The target is a helix-turn-helix transcriptional regulator from Mycobacteriales.

Target sequence: MPVPEASLSPQQRKERKMRRDAVGAAIRRARESANMTQDELADASGLSRPSIARIELGTSGVQIDRLFELADAMSTTPSALLADAERELARHNRP

Starting antibody Fv, with heavy (HC) and light (LC) chains each numbered sequentially: VH: EVQLQESGPSLVKPSQTLSLTCSVTGDSISVMALNWIRKFPGNKLEYMGYINLNGRTAYSPSLKSRISITRDTSKNQHYLQLNSVTSEDTATYYCASVANVFAPLKYYWGQGTTLTVSS VL: DIVMTQSHKFMSTSVGHRVSITCKASQDVDDDVAWYQQKPGQSPKLLIYWASTRYTGVPDRFTGSGSGTDFTLTISNVQSEDLADYFCQQKYTSSRTFGGGTKLEIK

Backbone model:
């Protein structure tokens, strides 16, 4: 069971949002480079277009099974997507 | 550095098939999606279609009955074929790609090649 | 199919001034709009993607705004080298249609 948002500290909420944003941006970059619309990614991954839109904006997290499905649809890997996201997060930690 | 270069005939007769090649250097096309775009003499751009890194294609509805985009990864080339051309197909043809391994996105365009359809 | 309309085919301005080029989509395209600059004899060059994200190397005086159906490219402090055709493009559908273009002239 995920921890309810209301029980997180302000710092924990900020860190979750930053991670969702980074993962969402990595997914959107991968979709752009695969020349896919959100509808095409939805068809190929089995996710709905609204779910993809929320994930890309960082307003929803992505479950690990769904991350595999998205990665497969875009001909990449979850590890590549997460590496891209982690690189973005590391840039935010630099002065 | 990734570079794209279009090549093919500069003149084609009506009803014939236009065939163009996009040659890529600096990276493998197995990791790139490639787009074809054309610019008409009246300065209007038209998106024609793409082939993505796993070989899937999509075409503009206005061209889908006449267009084919293919590739040969061993030659690092993409190909555009447009059947049954008319003078309305006279344009400058561009290949363009987006390469993303990791941020930031990189966009590449060829120089363009002008193709005239004339009797 | 989605039609992208740039209502002004020509716009004229002077160095140092500010100009806004508009693009209207025939239906909601979210923020899946790109802007391109094409100078005479050159290939198109990406300026803005995702409606408002500036492509690497593009000067700060180029800004994109809008979502849904109404999009604007604003060029502040116009320079003489900004003489070009400007095109919007929707990437919401696979047809990826372009606007008709706006030629910016510098007096």
């Amino acid at each position: 069971m995920p921890v309810p948002e209301a029980s997180l500290s302000p710092q924990q909420r900020k860190e979750r949002k930053m991670r969702r944003d980074a993962v969402g941006a990595a997914i959107r970059r991968a979709r752009e480079s695969a020349n896919m619309t959100q509808d095409e990614l939805a068809d190929a991954s089995g996710l709905s277009r609204p779910s993809i839109a929320r994930i890309e904006l960082g307003t929803s997290g992505v479950q690990i099974d769904r991350l595999f499905e998205l990665a497969d649809a875009m001909s990449t890997t979850p590890s590549a997507l997460l590496a891209d996201a982690e690189r973005e997060l590391a840039r935010h930690n630099r002065p | 550095e990734v570079q794209l270069q279009e090549s093919g005939p500069s003149l084609v007769k009506p009803s014939q098939t236009l065939s163009l090649t996009c040659s890529v250097t600096g990276d493998s096309i197995s990791v790139m999606a490639l787009n074809w775009i054309r610019k008409f003499p009246g300065n209007k751009l038209e998106y024609m279609g793409y082939i993505n890194l796993n070989g899937r294609t999509a075409y503009s509805p206005s061209l889908k009955s006449r267009i084919s985009i293919t590739r040969d990864t061993s030659k690092n080339q993409h190909y555009l074929q447009l059947n049954s051309v008319t003078s309305e197909d006279t344009a400058t043809y561009y290949c363009a790609s987006v390469a993303n391994v990791f941020a930031p996105l990189k966009y590449y365009w060829g120089q363009g090649t002008t193709l005239t359809v004339s009797s | 199919d989605i039609v992208m309309t740039q209502s002004h085919k020509f716009m004229s301005t002077s160095v140092g001034h500010r100009v806004s080029i508009t693009c209207k989509a025939s239906q909601d395209v979210d923020d899946d709009v790109a802007w391109y600059q094409q100078k005479p004899g050159q290939s198109p060059k990406l300026l803005i993607y995702w409606a408002s994200t500036r492509y690497t190397g593009v000067p700060d005086r180029f800004t994109g705004s809008g979502s849904g159906t109404d999009f604007t490219l604003t060029i502040s402090n116009v320079q003489s080298e900004d003489l070009a055709d400007y095109f919007c493009q929707q990437k919401y559908t696979s047809s990826r249609t372009f606007g008709g273009g706006t030629k910016l002239e510098i007096k």

All structures and binding outcomes here are computed predictions, not measurements.

Problem: HC Phe102 rests against target Arg87. Does binding survive HC Phe102 to Leu intact?

Solution: Yes, it is predicted to stay intact. Leucine only grazes Arg87, which suggests that the ring adds little. The starting design remains the current lead.

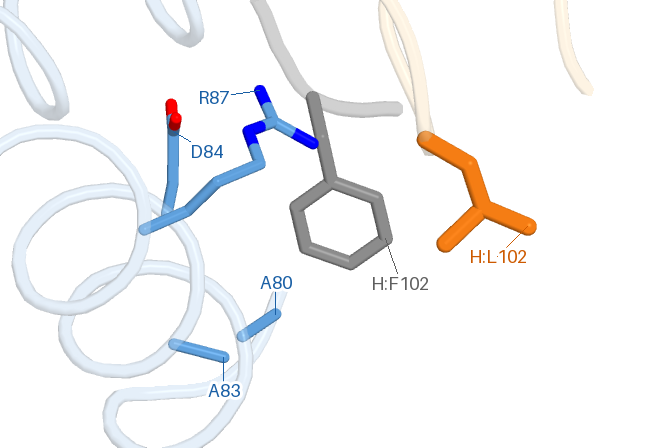
HC Phe102 to Leu, with the old side chain gray, the new one orange, and target residues including Asp84 and Arg87 blue. Dashes in these pictures mark polar contacts in a single prediction; the discussion ignores those that don't recur across predictions.

Problem: HC Leu105 lies against target Arg29 and Glu32. True or false: HC Leu105 to Lys changes binding very little.

Solution: False; predicted binding deteriorates sharply, and leucine stays. No reliable complex emerges, perhaps because lysine loses leucine's fit and brings positive charge near Arg29.

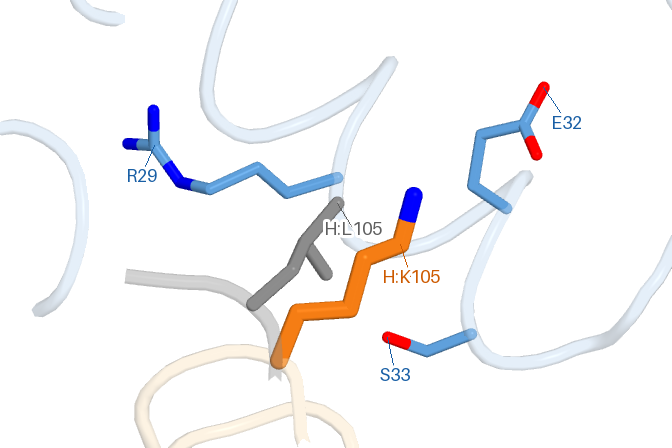
HC Leu105 to Lys, with target Arg29, Glu32 and Ser33.

Problem: HC Met32, in CDR-H1, makes no lasting target contact. Would HC Met32 to Leu tighten or loosen the grip?

Solution: Tighten it, by prediction, and this variant becomes the current lead. Leucine makes no lasting contact either, so the contacts do not explain the gain.

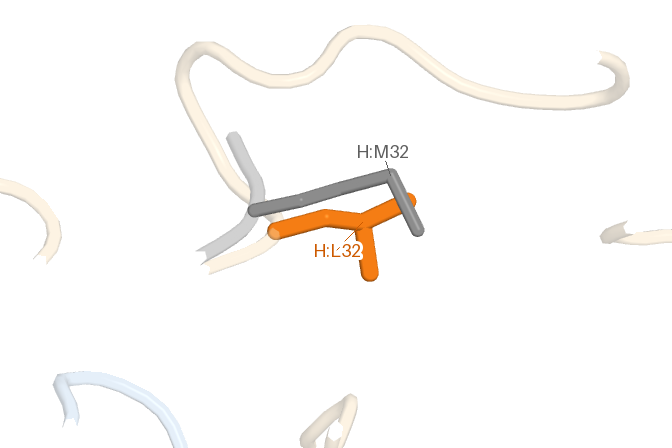
HC Met32 to Leu, with no target residue near enough to draw.

Problem: HC Asn52, in CDR-H2, sits against target Asn35. Does binding survive HC Asn52 to Ser intact?

Solution: Yes, modelled binding holds level, and the current lead stands. Serine keeps the contact and hydrogen-bonds to target Asn35's backbone. HC Tyr50 loses its bond to that backbone and HC Asn54 its bond to target Ser75, so the changes may cancel.

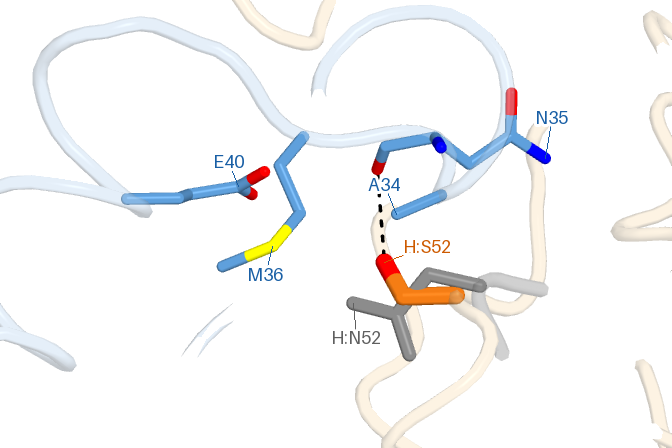
HC Asn52 to Ser, with target Ala34, Asn35, Met36 and Glu40.

Problem: HC Ala33 touches target Asn35, HC Tyr50 hydrogen-bonds to target Asn35 and Glu40, HC Leu53 shares a backbone bond with target Ala34, and LC Asp32 forms a salt bridge with target Arg28. True or false: combining HC Ala33 to Tyr, Tyr50 to Ile and Leu53 to Val with LC Asp32 to Glu changes binding very little.

Solution: False; computed binding is far worse, and the variant is dropped. HC Tyr33 meets target Ser33, Ala34 and Met74, HC Val53 touches target Ser75, and HC Ile50 touches target Asn35 without hydrogen bonds. LC Glu32 pairs with target Arg28 and Arg31 but approaches target Glu32 and Glu56. Lost bonds and repulsion may both contribute.

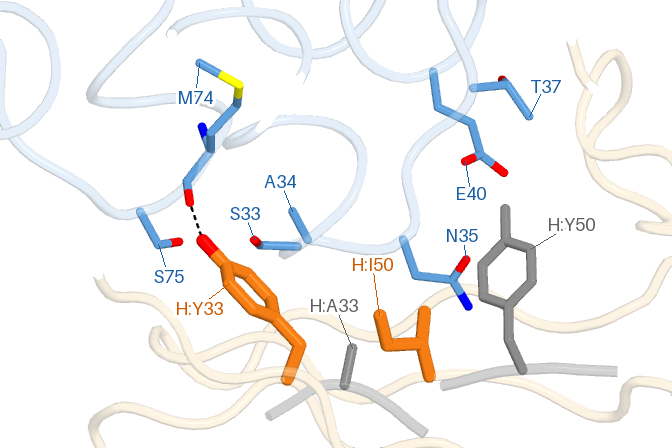
HC Ala33 to Tyr and Tyr50 to Ile, with target Ala34, Asn35, Glu40 and Met74.

Problem: HC Tyr50 and the HC Ile51 backbone bond to target Asn35, HC Asn100 contacts target Arg29 and Asp84, and LC Asp32 pairs with target Arg28. Would HC Tyr50 to Ile, Ile51 to Leu and Asn100 to Asp, plus LC Asp32 to Gly, tighten or loosen the grip?

Solution: Loosen it greatly, in the prediction, so none is kept. The pose is uncertain, but glycine cannot form the salt bridge, and the new aspartate may repel Asp84.

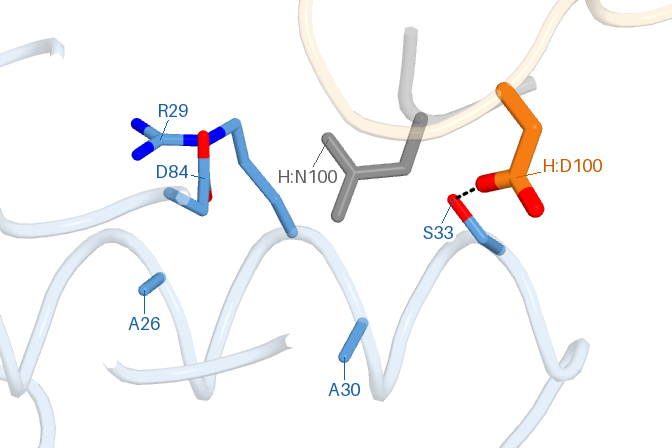
HC Asn100 to Asp, with target Arg29, Ala30 and Asp84.

Problem: HC Ala103, in CDR-H3, touches target Arg29. Does binding survive HC Ala103 to Val intact?

Solution: Yes, predicted binding is about the same, and alanine stays. Valine merely brushes target Arg29, Asp84, Arg87 and Arg91, apparently finding no hydrophobic pocket among these charges.

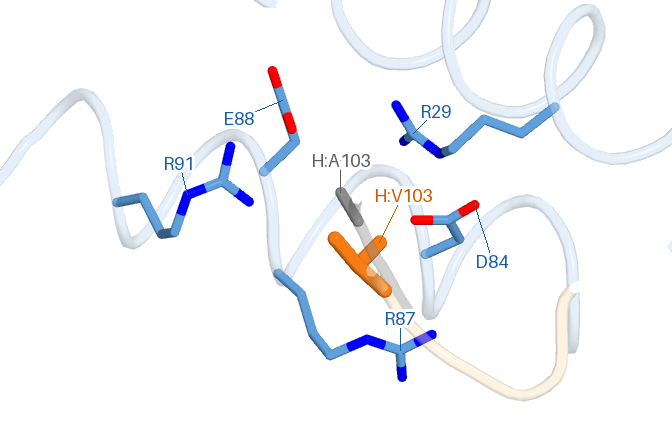
HC Ala103 to Val, with target Arg29, Asp84, Arg87 and Arg91.

Problem: HC Asn54 hydrogen-bonds to target Ala73 and Ser75, while HC Phe102, Ala103 and Leu105 together cover target Arg87, Arg29 and Glu32. True or false: combining HC Asn54 to Tyr, Phe102 to Asp, Ala103 to Gln and Leu105 to Glu changes binding very little.

Solution: False; modelled binding falls steeply, and the current lead stands. No dependable pose is found. Making three nonpolar CDR-H3 residues polar or charged may spoil their packing, though the HC Asn54 substitution could also matter.

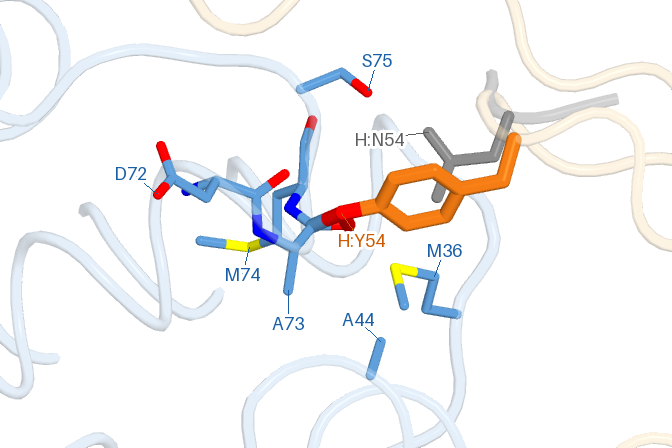
HC Asn54 to Tyr, with target Ala73, Met74 and Ser75.

Problem: HC Asn52 lies against target Asn35. Would HC Asn52 to Gln tighten or loosen the grip?

Solution: Tighten it, as computed, making this the current lead. Glutamine touches target Asn35 and Met36 and hydrogen-bonds to target Glu40. The two neighboring bonds lost with serine are lost here too, so glutamine's longer reach probably makes the difference.

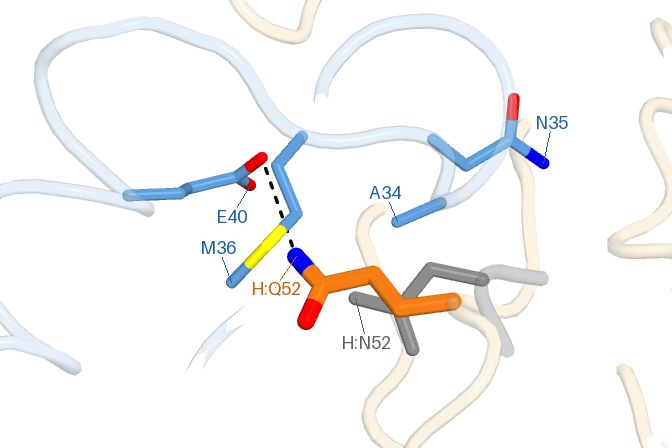
HC Asn52 to Gln, with target Asn35, Met36 and Glu40.

Problem: The HC Ile51 backbone and LC Arg96 bond to target Asn35, HC Phe102 grazes target Arg87, and HC Leu105 meets target Arg29 and Glu32. Does binding survive HC Ile51 to Phe, Phe102 to Trp and Leu105 to Ile, plus LC Arg96 to Thr, intact?

Solution: No, it is predicted to weaken severely, and all four are discarded. The antibody cannot be placed reliably. Threonine may be too short to reach target Asn35, and the reshaped hydrophobic side chains may fit poorly.

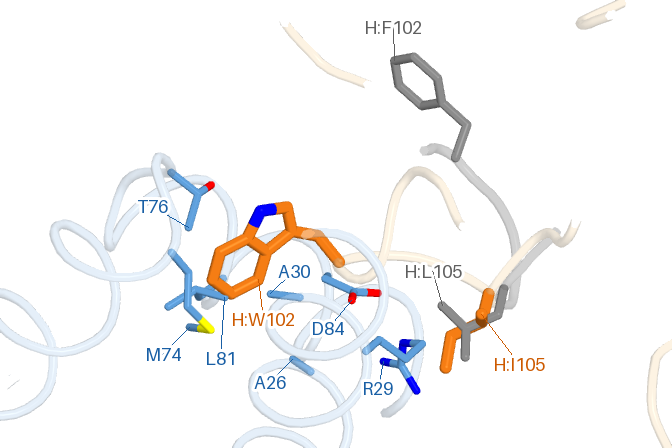
HC Phe102 to Trp and Leu105 to Ile, overlaid on the earlier pose, with target Arg29, Leu81 and Asp84.

Problem: HC Tyr50 bonds to target Glu40, HC Leu105 touches target Arg29 and Glu32, LC Asp32 pairs with target Arg28, and LC Arg96 bonds to target Asn35. True or false: combining HC Tyr50 to His and Leu105 to Ser with LC Asp32 to Gly and Arg96 to Val changes binding very little.

Solution: False; expected binding deteriorates greatly, and the variant is set aside. No trustworthy complex results, plausibly because four contacting side chains shrink at once.

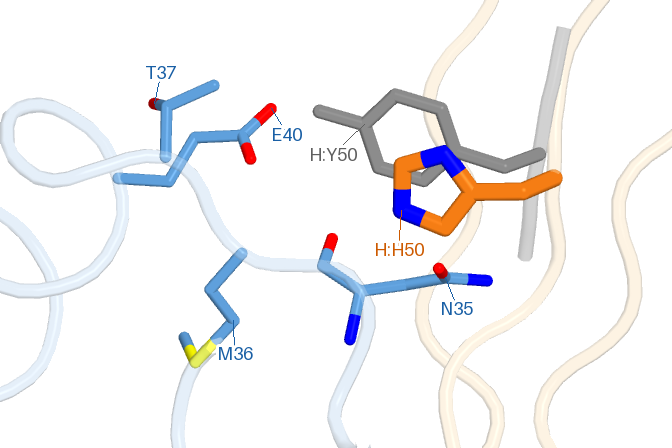
HC Tyr50 to His, overlaid on the earlier pose, with target Asn35 and Glu40.

Problem: HC Asn35, HC Tyr50, HC Asn100 and LC Tyr92 hydrogen-bond to target Asn35, Glu40, Asp84 and Arg49, respectively. Would HC Asn35 to Leu, Tyr50 to Leu and Asn100 to Tyr, plus LC Tyr92 to Glu, tighten or loosen the grip?

Solution: Loosen it markedly, as modelled, so the current lead stands. The new contacts are uncertain, but neither leucine side chain can hydrogen-bond, which is a likely cost.

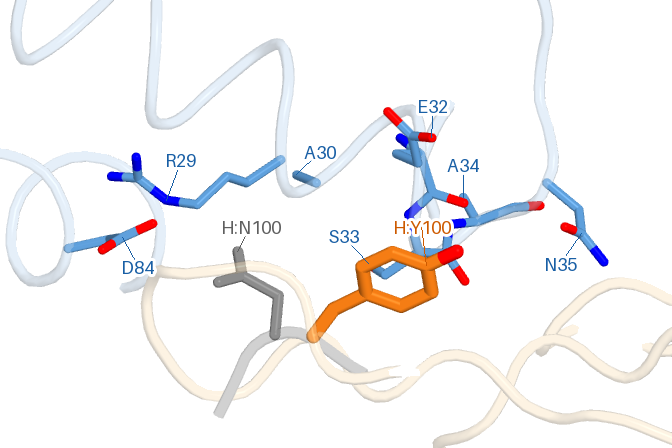
HC Asn100 to Tyr, overlaid on the earlier pose, with target Arg29, Ser33 and Asp84.

Problem: HC Tyr50 rests against target Asn35 and Glu40 and hydrogen-bonds to the latter. Does binding survive HC Tyr50 to Phe intact?

Solution: No, predicted binding weakens sharply, and tyrosine stays. The ring still touches both residues, but the Glu40 bond is gone. Target Asn35 also loses its bonds to the HC Leu34 and Ile51 backbones and its contact with HC Gln52. New packing by HC Leu53 and Tyr107 does not compensate. The hydroxyl appears to hold a wider network in place.

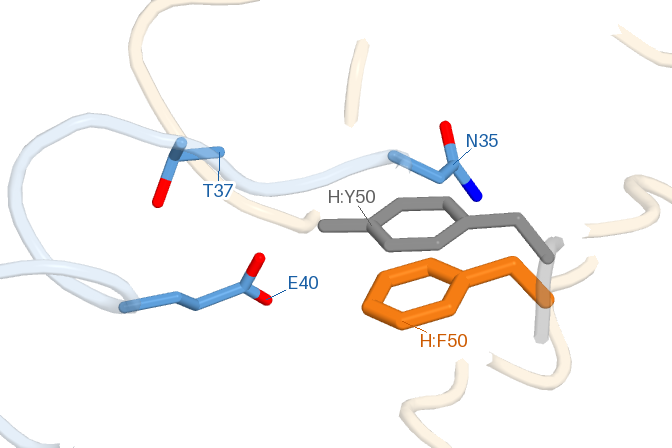
HC Tyr50 to Phe, with target Asn35, Thr37 and Glu40.

Problem: HC Ala33 and Leu53 both touch target Ala34, LC Asp32 pairs with target Arg28, and LC Ser94 skims target Thr37 and Glu40. True or false: combining HC Ala33 to Leu and Leu53 to Ile with LC Asp32 to Gly and Ser94 to Thr changes binding very little.

Solution: False; computed binding is much poorer, and nothing carries forward. The pose is unresolved, with crowding by HC Leu33 and the missing salt bridge both plausible causes.

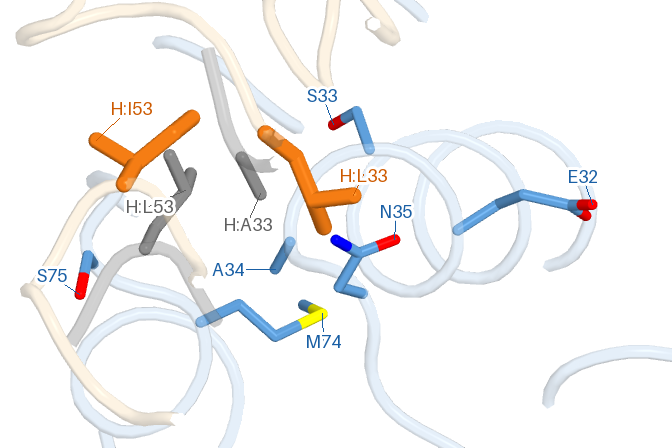
HC Ala33 to Leu and Leu53 to Ile, overlaid on the earlier pose, with target Ala34, Asn35 and Ser75.

Problem: In the current lead, HC Phe102 only brushes target Arg87. Would HC Phe102 to Leu now tighten or loosen the grip?

Solution: Likely neither, by prediction, and phenylalanine stays. Leucine does settle against Arg87 this time, suggesting that this contact counts for little.

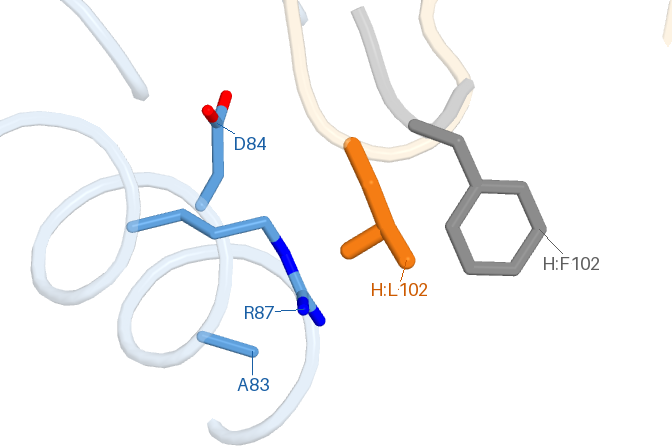
HC Phe102 to Leu, with target Ala83, Asp84 and Arg87.

Problem: HC Ala33 and HC Asn35 contact target Asn35, HC Leu105 meets target Arg29 and Glu32, and LC Tyr92 bonds to target Arg49. Does binding survive HC Ala33 to Pro, Asn35 to Thr and Leu105 to Phe, plus LC Tyr92 to Glu, intact?

Solution: No, modelled binding drops steeply, and the variant is discarded. No reliable arrangement appears. Proline and threonine may disturb the pocket around target Asn35, and phenylalanine may not fit leucine's space.

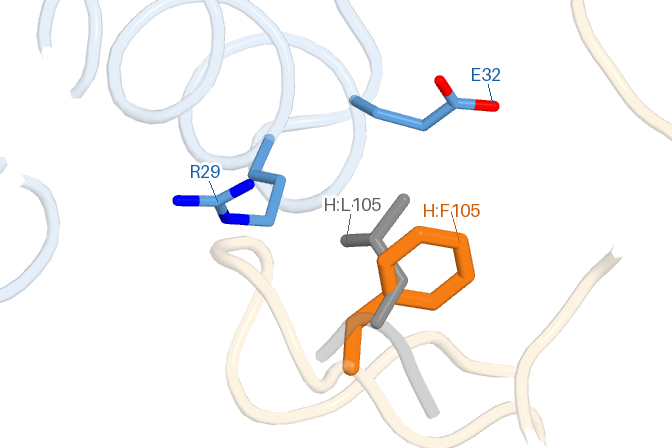
HC Leu105 to Phe, overlaid on the earlier pose, with target Arg29 and Glu32.

Problem: HC Ala33 and Gln52 touch target Asn35, while HC Tyr107 and LC Trp50 hydrogen-bond to target Glu32. True or false: combining HC Ala33 to Thr, Gln52 to His and Tyr107 to Asn with LC Trp50 to Glu changes binding very little.

Solution: False; predicted binding is far weaker, and the current lead stands. The pose is doubtful, but both bonds to Glu32 are at risk, and the new glutamate may repel it.

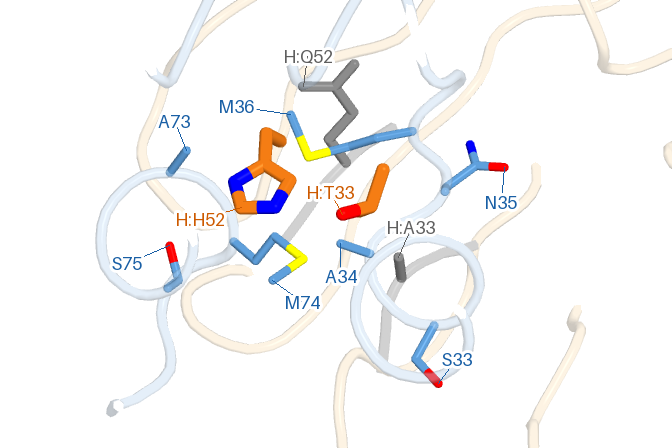
HC Gln52 to His and Ala33 to Thr, with target Ala34, Asn35 and Met36.

Problem: The HC Leu34 backbone bonds to target Asn35, HC Asn100 touches target Arg29 and bonds to target Asp84, and HC Pro104 and Lys106 make no lasting target contact. Would HC Leu34 to Ser, Asn100 to Leu, Pro104 to Ile and Lys106 to Glu tighten or loosen the grip?

Solution: Tighten it, as computed, and all four enter the current lead. HC Ser34 keeps the backbone bond, HC Leu100 lies against target Arg29 and Ala30, and HC Ile104 and Glu106 make no stable target contact. HC Ala103 gains a backbone bond to Arg29 and packing against Asp84, while LC Trp50 loses its bond to target Glu32. CDR-H3 may sit more snugly, but no single substitution can be credited.

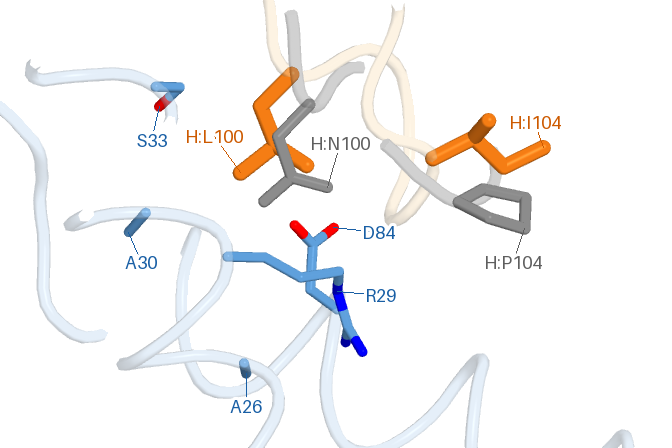
HC Asn100 to Leu and Pro104 to Ile, with target Arg29, Ala30 and Asp84.

The best design, predicted to bind far better than the start, carries HC Met32 to Leu, Leu34 to Ser, Asn52 to Gln, Asn100 to Leu, Pro104 to Ile and Lys106 to Glu.

Final sequence: VH: EVQLQESGPSLVKPSQTLSLTCSVTGDSISVLASNWIRKFPGNKLEYMGYIQLNGRTAYSPSLKSRISITRDTSKNQHYLQLNSVTSEDTATYYCASVALVFAILEYYWGQGTTLTVSS VL: DIVMTQSHKFMSTSVGHRVSITCKASQDVDDDVAWYQQKPGQSPKLLIYWASTRYTGVPDRFTGSGSGTDFTLTISNVQSEDLADYFCQQKYTSSRTFGGGTKLEIK

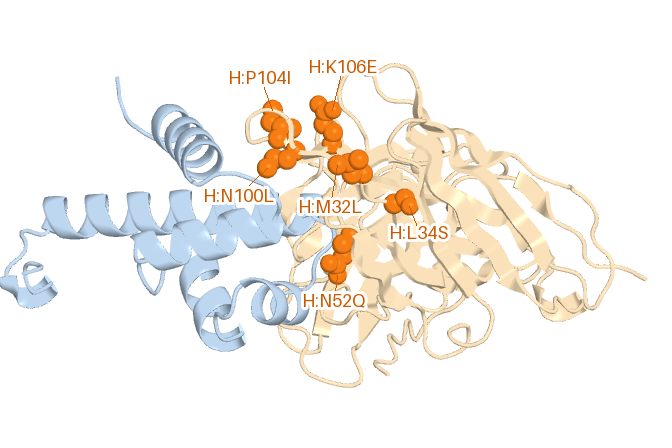
The final complex, with the target pale blue, the antibody pale orange, and side chains that differ from the start as orange spheres.

What does this target want from a binder? The predictions favor surrounding its loop residue Asn35 with hydrogen bonds, here from HC Asn35, LC Arg96 and the backbones of HC Ser34 and Ile51. Target Glu40 is best served by donors that reach it: the HC Tyr50 hydroxyl and the long amide of HC Gln52, each supported by a single substitution.

Along the adjoining helix, they favor nonpolar packing against target Arg29, from HC Leu105, LC Trp50 and possibly HC Leu100. Complementary charges flank this patch, with LC Asp31 and Asp32 facing target Arg28 and LC Lys91 facing target Glu32. HC positions 102 and 103 tolerate modest nonpolar changes, and leucine is preferred to methionine at HC position 32 for reasons the contacts do not show.

The clearest things to avoid are removing the HC Tyr50 hydroxyl and putting lysine at HC position 105. Enlarging HC Ala33, making other substitutions at HC Leu105, and replacing HC Asn35, LC Asp32 or LC Arg96 also look unfavorable, though that evidence comes only from combined substitutions.